# Antibody Fv design against a RelE/ParE family toxin

The target is a type II toxin-antitoxin system RelE/ParE family toxin from Mobiluncus mulieris.

Target sequence: MSWEIIFSDEVAAWYQGLDLKTMNKADAVLSLLAEKGNQLRMPHSKALGSGLYELRFDANRVSHRITYVFEPVAKVITLTAFRKQRQNERQEIERARRVQERYLRAREEGKRDD

Starting Fv, numbered sequentially along each chain: VH: QVQLVQSGAEVKKPGSSVKVSCKASGGLFRILATSWVRQAPGQGLEWMGWINPLSGKTNYAQKFQGRVIITADESSNTAYMELNSLKSEDTAVYYCAKMMKGFSGYSANINEAIKIIWGQGTMVTVSS VL: DIVLTQTPLSLPVSLGDQASISCRSSQSLLLSSGDNNLHWYLQKPGQSPKLLIYKASNRASGVPDRFSGSGSGTDFTLKISRVEAEDLGVYFCSQDDPNYQFTFGAGTKLELK

A model of the two together, with the target as the first chain:
């Protein structure tokens, strides 16, 4: 069973701007996420609490992070992408939670009565 | 940057088949669906079908059902489109495209936004 | 299936003119999000199509301000405020909802008088 990867505008732009080596490594980790879904664990995935997750990989001596959430049925919704630096991780995770909240609110407001 | 490189131009006889390749330079191949679109000279774009490389699932436009075969080879990062029983009307430029499903930050519809990366096109000429 | 009807099919202009191209859909493209699943492409001779406008009104990266998109539901318009030589080519509207086949309008050829 494969999980569908849905790209935010931020993650899509980030991905399309990668150099070839970084993109190959991102694809490998994204492919694992598509295959494993919510069963993906460290070192490739870390739970950040409150339904927020981060996908992790290194390329060209840079640590990359992609934040995401799960949605039914078998969907991964990517939110933000950043390069982990010593000083920025807390700020980037906080930013990802704001994007998560915005996404969840938009989803609830956009639901149709069933 | 990601590039899709297609095989070279082909000249075919009516009744024969053509197989066009589309190689992704980079890691897009596994997670992004590959779509095939054609354009006859002086005409609009016509979607032919797509494949999801991970699942192998295909979806073909009704017009091409039974004549088109879309495949993917993960080991070479290459998608293929084979069109059988060629007619002069099949003379066109054939494009592959990688489609990235997305959403807007204010949208509840998860599948509504698609970002497309196009190959350079492959001219196929069908003449007697 | 969704049918996209573009008008005009040919639009002769002089450089510096304003141009307006219409796309009409046989079914509403308005999503529950409030967005419209309608996109505009420019194809120059010998090139693959290039995205100009997505979701009816959003300019793609690198697209000049002279391009604008508007409309909702079934009726959409692409406007070019001052046509430049690099704008000549064929403009297509498209929709790509996975529940329907991807469809394209027949195209509008923007050409010099």
């Amino acid at each position: 069973m494969s999980w569908e990867i849905i790209f935010s505008d931020e993650v899509a732009a980030w991905y399309q701007g990668l150099d070839l080596k970084t993109m190959n490594k991102a694809d490998a980790v994204l492919s694992l996420l598509a295959e494993k879904g919510n069963q993906l664990r460290m070192p490739h995935s870390k739970a950040l609490g409150s339904g927020l997750y981060e996908l992790r990989f290194d390329a060209n001596r840079v640590s990359h992070r992609i934040t995401y959430v799960f949605e039914p049925v078998a969907k991964v919704i990517t939110l933000t992408a950043f390069r982990k630096q010593r000083q920025n991780e807390r700020q980037e995770i906080e930013r990802a939670r704001r994007v998560q909240e915005r996404y969840l609110r938009a989803r609830e407001e956009g639901k149709r009565d069933d | 940057q990601v590039q899709l490189v297609q095989s070279g131009a082909e000249v075919k006889k009516p009744g024969s088949s053509v197989k066009v390749s589309c190689k992704a330079s980079g890691g897009l191949f596994r997670i992004l669906a590959t779509s095939w679109v054609r354009q006859a000279p002086g005409q609009g774009l016509e979607w032919m079908g797509w494949i999801n490389p991970l699942s192998g699932k295909t979806n073909y436009a009704q017009k091409f059902q039974g004549r088109v075969i879309i495949t993917a080879d993960e080991s070479s990062n290459t998608a293929y489109m084979e069109l059988n029983s060629l007619k002069s009307e099949d003379t066109a430029v054939y494009y592959c495209a990688k489609m990235m499903k997305g959403f807007s930050g204010y949208s509840a519809n998860i599948n509504e936004a698609i970002k497309i990366i196009w190959g350079q096109g492959t001219m196929v000429t069908v003449s007697s | 299936d969704i049918v996209l009807t573009q008008t005009p099919l040919s639009l002769p202009v002089s450089l510096g003119d304003q141009a307006s191209i219409s796309c009409r859909s046989s079914q509403s493209l308005l999503l529950s999000s409030g967005d419209n699943n309608l996109h505009w492409y420019l194809q120059k001779p010998g090139q693959s199509p290039k995205l100009l406008i997505y979701k009816a009104s959003n300019r793609a990266s690198g697209v000049p301000d002279r391009f604008s998109g508007s409309g909702s539901g079934t009726d959409f318009t692409l406007k070019i405020s001052r046509v430049e030589a690099e704008d000549l080519g064929v403009y297509f509207c498209s929709q790509d909802d996975p529940n329907y086949q991807f469809t394209f309008g027949a195209g509008t050829k923007l050409e010099l008088k």

All structures and outcomes described here are computational predictions, not measurements.

## Round 1

After heavy-chain R30K/E112S, the binder is predicted to hold the target more tightly than the starting design does. In CDR-H1, K30 only grazes target S31, where arginine packed, and position 112 lacks persistent contact before and after. The binder resettles, bringing heavy-chain I116 against target Q16 and light-chain K55 against target D9. Neither change can be credited alone, and both are kept.

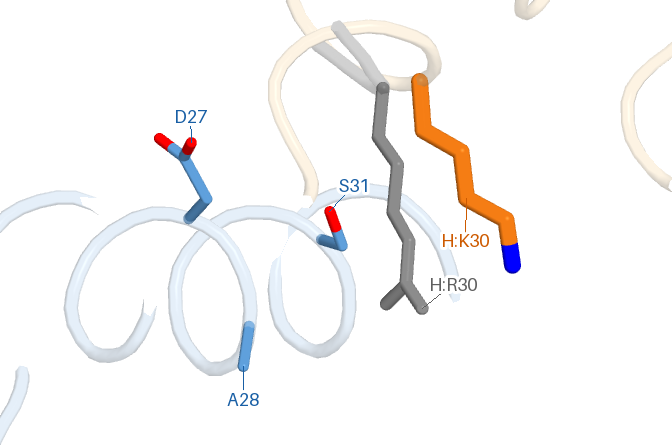
Heavy-chain R30K near target D27, A28 and S31, with the old side chain gray, the new one orange and target residues blue. Throughout, dashed lines are the polar contacts of just the one model drawn; the text goes by what most predictions agree on, which may be fewer bonds.

## Round 2

Following light-chain Y54M/S61E, the target is expected to be bound less well than by the best design so far. S61 in CDR-L2 rested against target Q16 and hydrogen-bonded to its backbone; glutamate does neither, which may explain the loss. Framework position 54 makes only marginal contact either way.

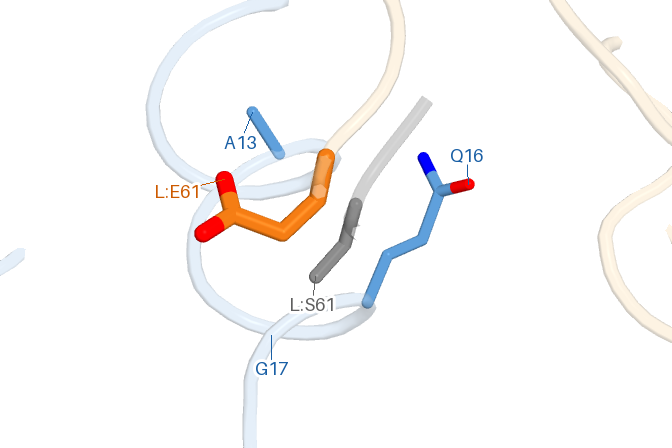
Light-chain S61E with target A13, Q16 and G17.

## Round 3

The binder carrying heavy-chain F103D/Y106L underperforms the best design so far in modelled binding. In CDR-H3, F103 lay against target I6, F7, S8, I77 and Y103, and Y106 against target A106, R107 and G110. Both replacements make only glancing contact, and aspartate probably suits the largely nonpolar patch poorly.

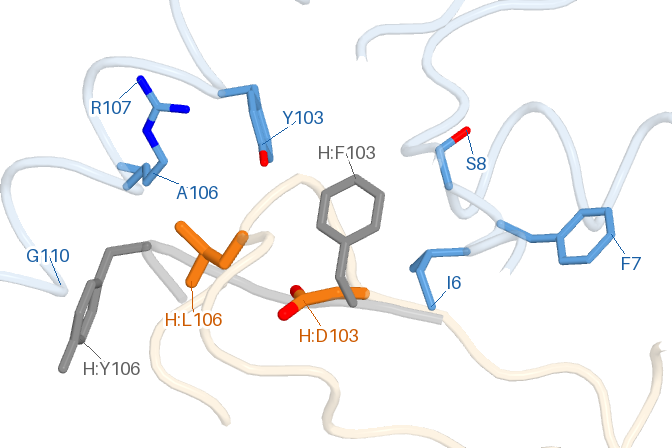
Heavy-chain F103D/Y106L with target I6, F7, S8, Y103, A106, R107 and G110.

## Round 4

The heavy-chain S55V/Y106D variant shows reduced predicted binding. Position 55 in CDR-H2 just brushes target S2 as either residue. Aspartate gives up the tyrosine's packing along the target's C-terminal helix, a plausible cost, and as the binder moves, heavy-chain L32 leaves target F7.

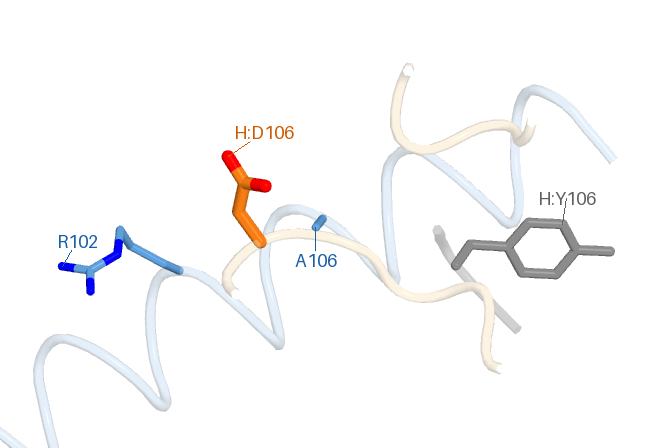
Heavy-chain Y106D with target R102 and A106, the old binder laid onto the new pose.

## Round 5

Heavy-chain A33P, compared with the best design so far, is predicted to reduce affinity. Neither residue consistently reaches the target, yet the binder repositions, and light-chain K55 and S61 lose their packing against target D9 and Q16. Proline may act indirectly by constraining the CDR-H1 backbone.

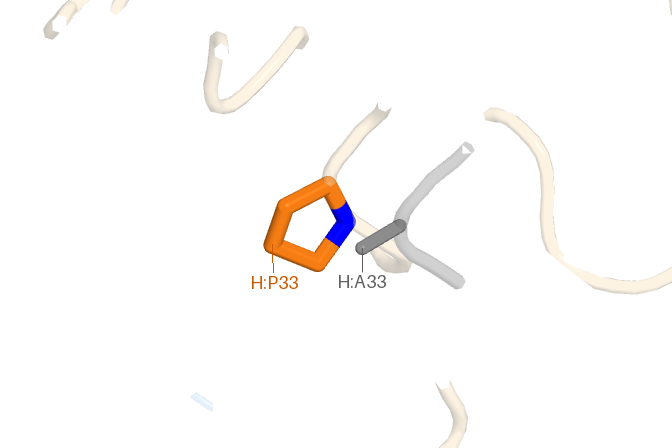
Heavy-chain A33P, with no target residue close enough to be drawn.

## Round 6

After heavy-chain G27E/N109W, the modelled binder holds the target far more loosely, and no reliable complex emerges. G27 skimmed target N24 and D27, and N109 skimmed target K75. Repulsion from target D27 or the bulk of tryptophan could be responsible, but the contacts cannot settle this.

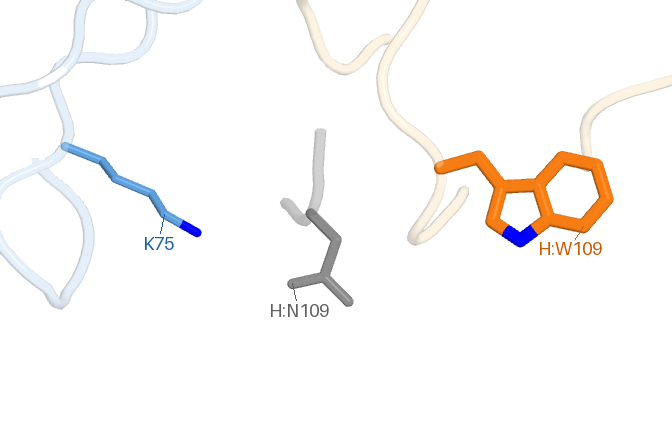
Heavy-chain N109W with target K75, the variant laid onto the earlier design's pose.

## Round 7

Following heavy-chain G27R/G105L, the target is expected to be bound about as well as before. Both glycines made little contact, whereas R27 meets target A28 and L105 nestles against target S8, L79 and Y103. In the altered pose, however, heavy-chain F103 loses its packing with target F7 and S8, so gains and losses may cancel. The changes are not kept.

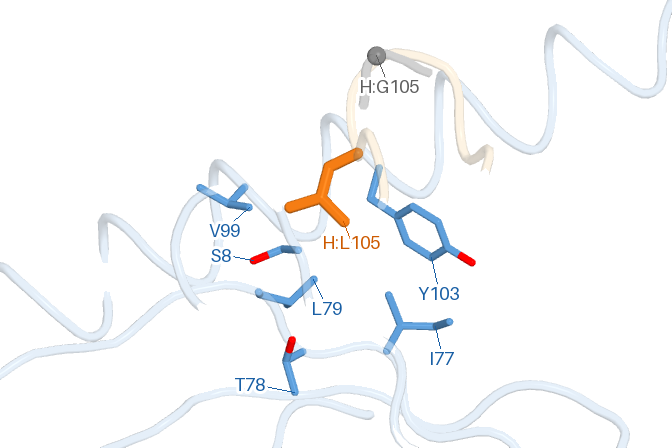
Heavy-chain G105L with target S8, I77, L79 and Y103, the old binder laid onto the new pose.

## Round 8

The binder carrying heavy-chain L28T/G102D falls far short of the best design so far in predicted binding and cannot be placed with confidence. L28 lightly touched target D27, and G102 target I6 and F7. A carboxylate beside these hydrophobic residues may be costly, although L28T could also contribute.

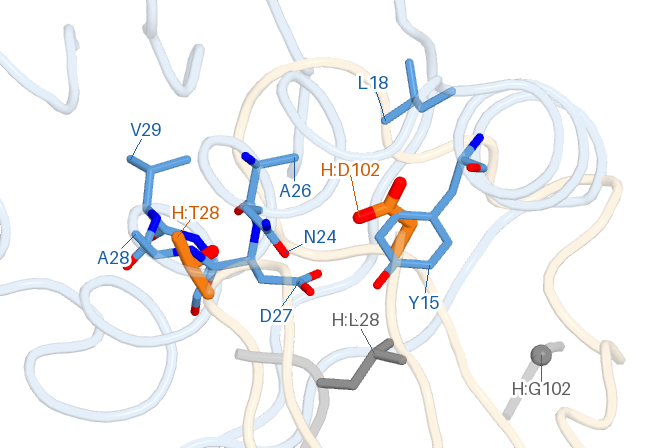
Heavy-chain L28T/G102D with target Y15, N24, D27 and L30, the variant laid onto the earlier design's pose.

## Round 9

The heavy-chain N109Q/N111V variant shows improved predicted binding. N109 only grazed target K75, N111 had no lasting contact, and neither new CDR-H3 residue engages the target consistently here. The contacts therefore do not explain the gain. Both changes are carried forward.

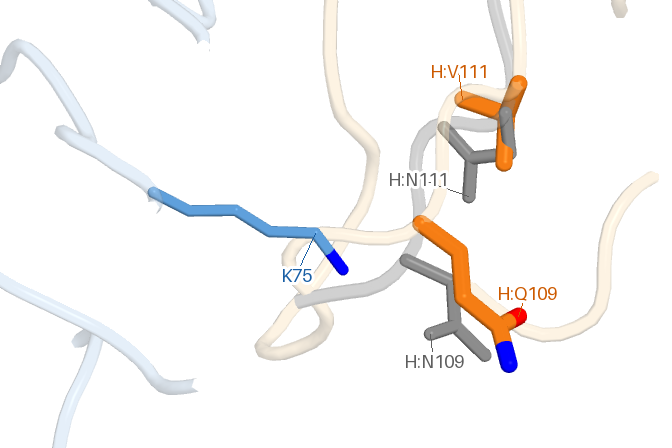
Heavy-chain N109Q/N111V with target K75.

## Round 10

Heavy-chain K101V is predicted to reduce affinity relative to the new best design so far. Valine preserves the backbone hydrogen bond to target F7 but cannot form the lysine's salt bridge with target E4. This isolated change suggests that the charge pair matters.

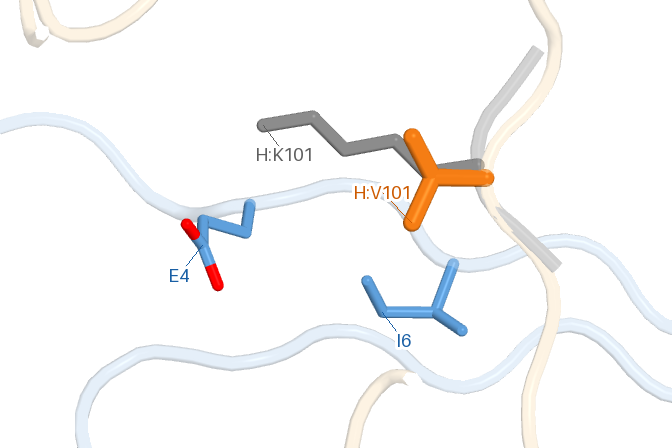
Heavy-chain K101V with target E4 and I6.

## Round 11

After heavy-chain M100L/F103S, the binder is predicted to hold the target far more loosely. Leucine retains the methionine's contacts with target F7, A12 and Y15. Serine makes a backbone hydrogen bond to target F7 but loses all the ring's packing, making F103S the likelier cause, though it is not tested alone.

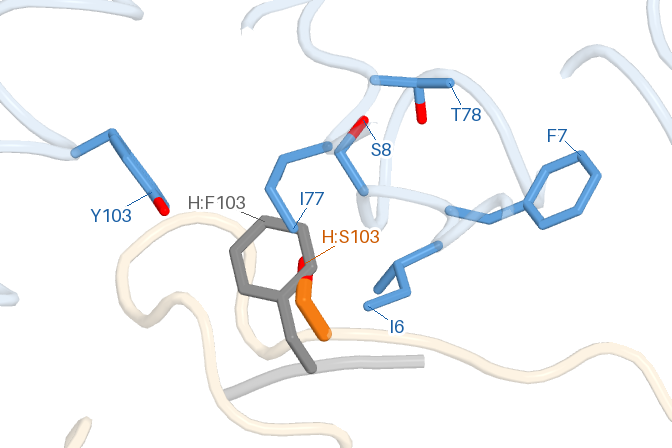
Heavy-chain F103S with target I6, F7, S8, I77 and Y103.

## Round 12

Following heavy-chain I31D/Y106T, the target is expected to be bound far less well, and the model finds no dependable pose. I31 sat against target I5 and L30, hydrophobic partners ill suited to aspartate. Y106 lay along the C-terminal helix and hydrogen-bonded to the backbone of target Y103, probably beyond threonine's reach. Either change could be responsible.

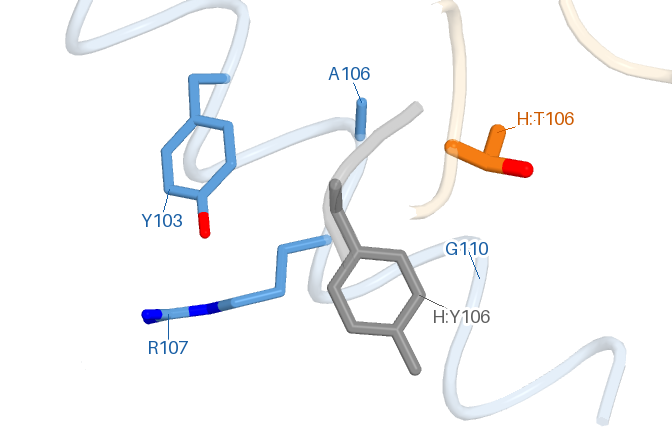
Heavy-chain Y106T with target Y103, A106, R107 and G110.

## Round 13

The binder carrying heavy-chain K101G/I116L greatly underperforms the best design so far in computed binding. Glycine loses both the salt bridge to target E4 and the backbone bond to target F7. L116 only brushes target Q16, whereas isoleucine leaned on target Y15 and Q16. The binder also moves, loosening heavy-chain F103 from target I6 and F7, perhaps because glycine makes the loop more flexible.

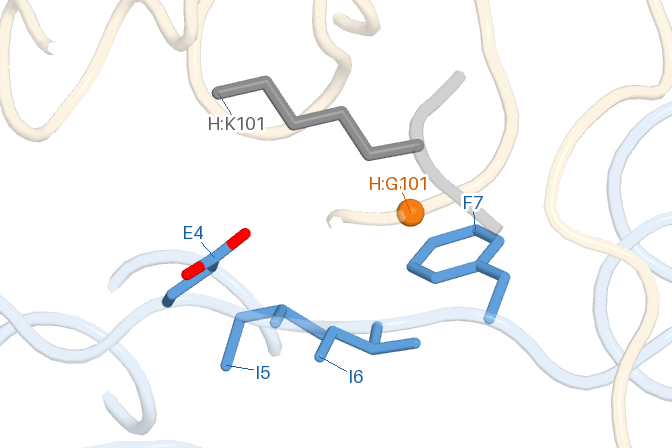
Heavy-chain K101G with target E4, I5, I6 and F7.

## Round 14

The heavy-chain Y106W variant shows reduced predicted binding. Tryptophan keeps neither the tyrosine's hydrogen bond to target Y103 nor its packing with target A106, R107 and G110. Aromatic character alone thus seems insufficient; the tyrosine's shape or hydroxyl may matter.

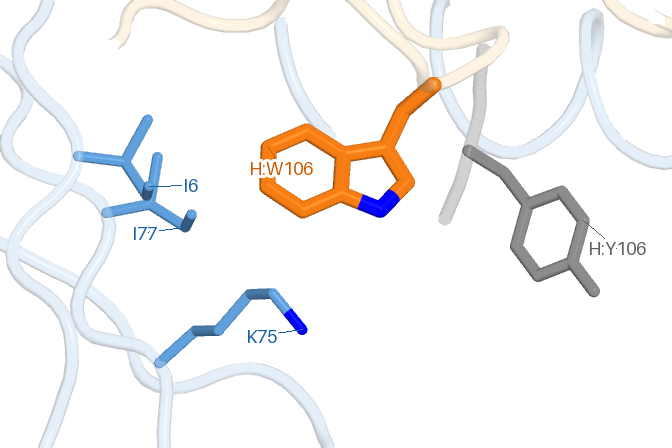
Heavy-chain Y106W with target I6, K75 and I77, the old binder laid onto the new pose.

## Round 15

Heavy-chain G102I, compared with the best design so far, is predicted to enhance affinity greatly. Where glycine only skimmed target I6 and F7, isoleucine fits against target F7, D9 and A12. Heavy-chain F103 also regains a backbone hydrogen bond to target F7 that was lost in round 1, although heavy-chain Y106 slips off target A106 and G110. The branched hydrophobic side chain probably fills vacant space and steadies the loop against the target strand. The change is kept.

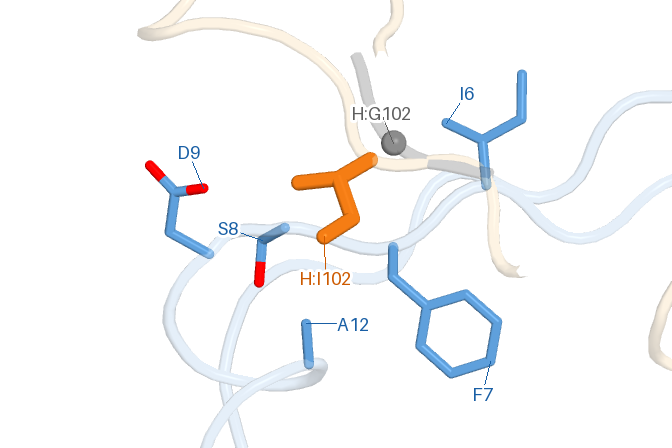
Heavy-chain G102I with target I6, F7, S8, D9 and A12.

## Round 16

After heavy-chain L28Y/K101A, the binder is predicted to hold the target far more loosely than the best design so far does. Position 28 remains peripheral as tyrosine. Alanine keeps the backbone bond to target F7 but loses the packing and salt bridge with target E4, consistent with round 10, although L28Y may add to the loss.

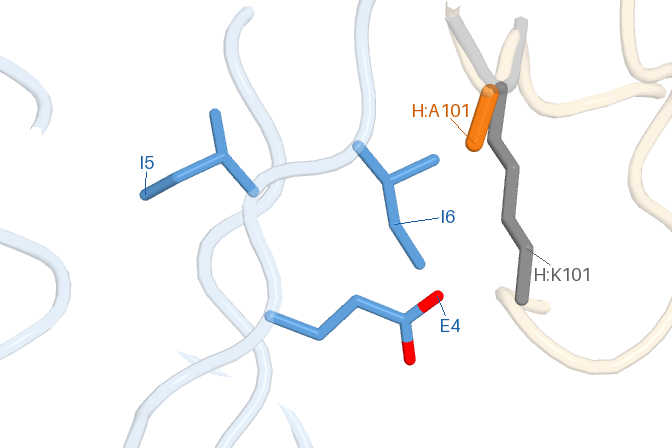
Heavy-chain K101A with target E4, I5 and I6.

## The final design and what the target favors

The best design overall comes from round 15 and carries heavy-chain R30K/G102I/N109Q/N111V/E112S. Its interface is modelled with confidence, and its predicted binding is far better than that of the starting design.

Final Fv: VH: QVQLVQSGAEVKKPGSSVKVSCKASGGLFKILATSWVRQAPGQGLEWMGWINPLSGKTNYAQKFQGRVIITADESSNTAYMELNSLKSEDTAVYYCAKMMKIFSGYSAQIVSAIKIIWGQGTMVTVSS VL: DIVLTQTPLSLPVSLGDQASISCRSSQSLLLSSGDNNLHWYLQKPGQSPKLLIYKASNRASGVPDRFSGSGSGTDFTLKISRVEAEDLGVYFCSQDDPNYQFTFGAGTKLELK

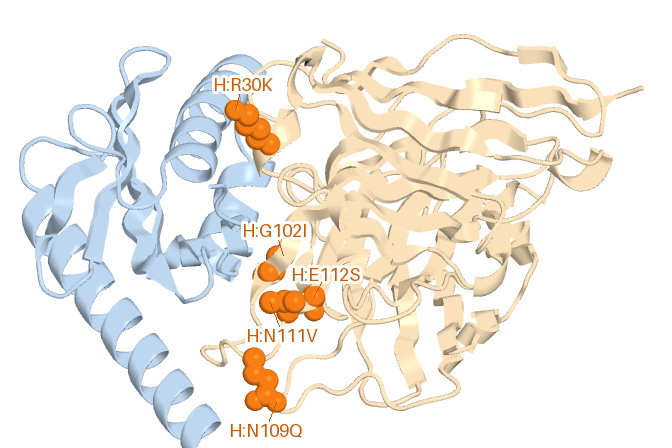
The whole final complex, with the target pale blue, the binder pale orange and side chains that differ from the start as orange spheres.

The predictions favor a CDR-H3 that runs along the target's N-terminal strand, with heavy-chain positions 101 and 103 hydrogen-bonded to the backbone of target F7. The clearest side-chain preferences, each tested alone, are heavy-chain lysine at 101 to pair with target E4, isoleucine at 102 against target F7, D9 and A12, and tyrosine at 106 beside the C-terminal helix. Paired changes also support heavy-chain phenylalanine at 103 against target I6, I77 and Y103, isoleucine at 31 against target I5 and L30, and light-chain serine at 61 beside target Q16.

In the final model, heavy-chain M100 covers target F7, A12 and Y15, while heavy-chain K30 and light-chain K55 form salt bridges with target E35 and D9; their individual worth is untested.

The predictions disfavor removing the charge at heavy-chain 101, replacing tyrosine at 106 and placing proline at 33. Variants with aspartate near the target's hydrophobic residues, at heavy-chain 31, 102 or 103, also fare poorly, though always alongside another change. Added bulk appears most useful where it fills space without displacing existing contacts.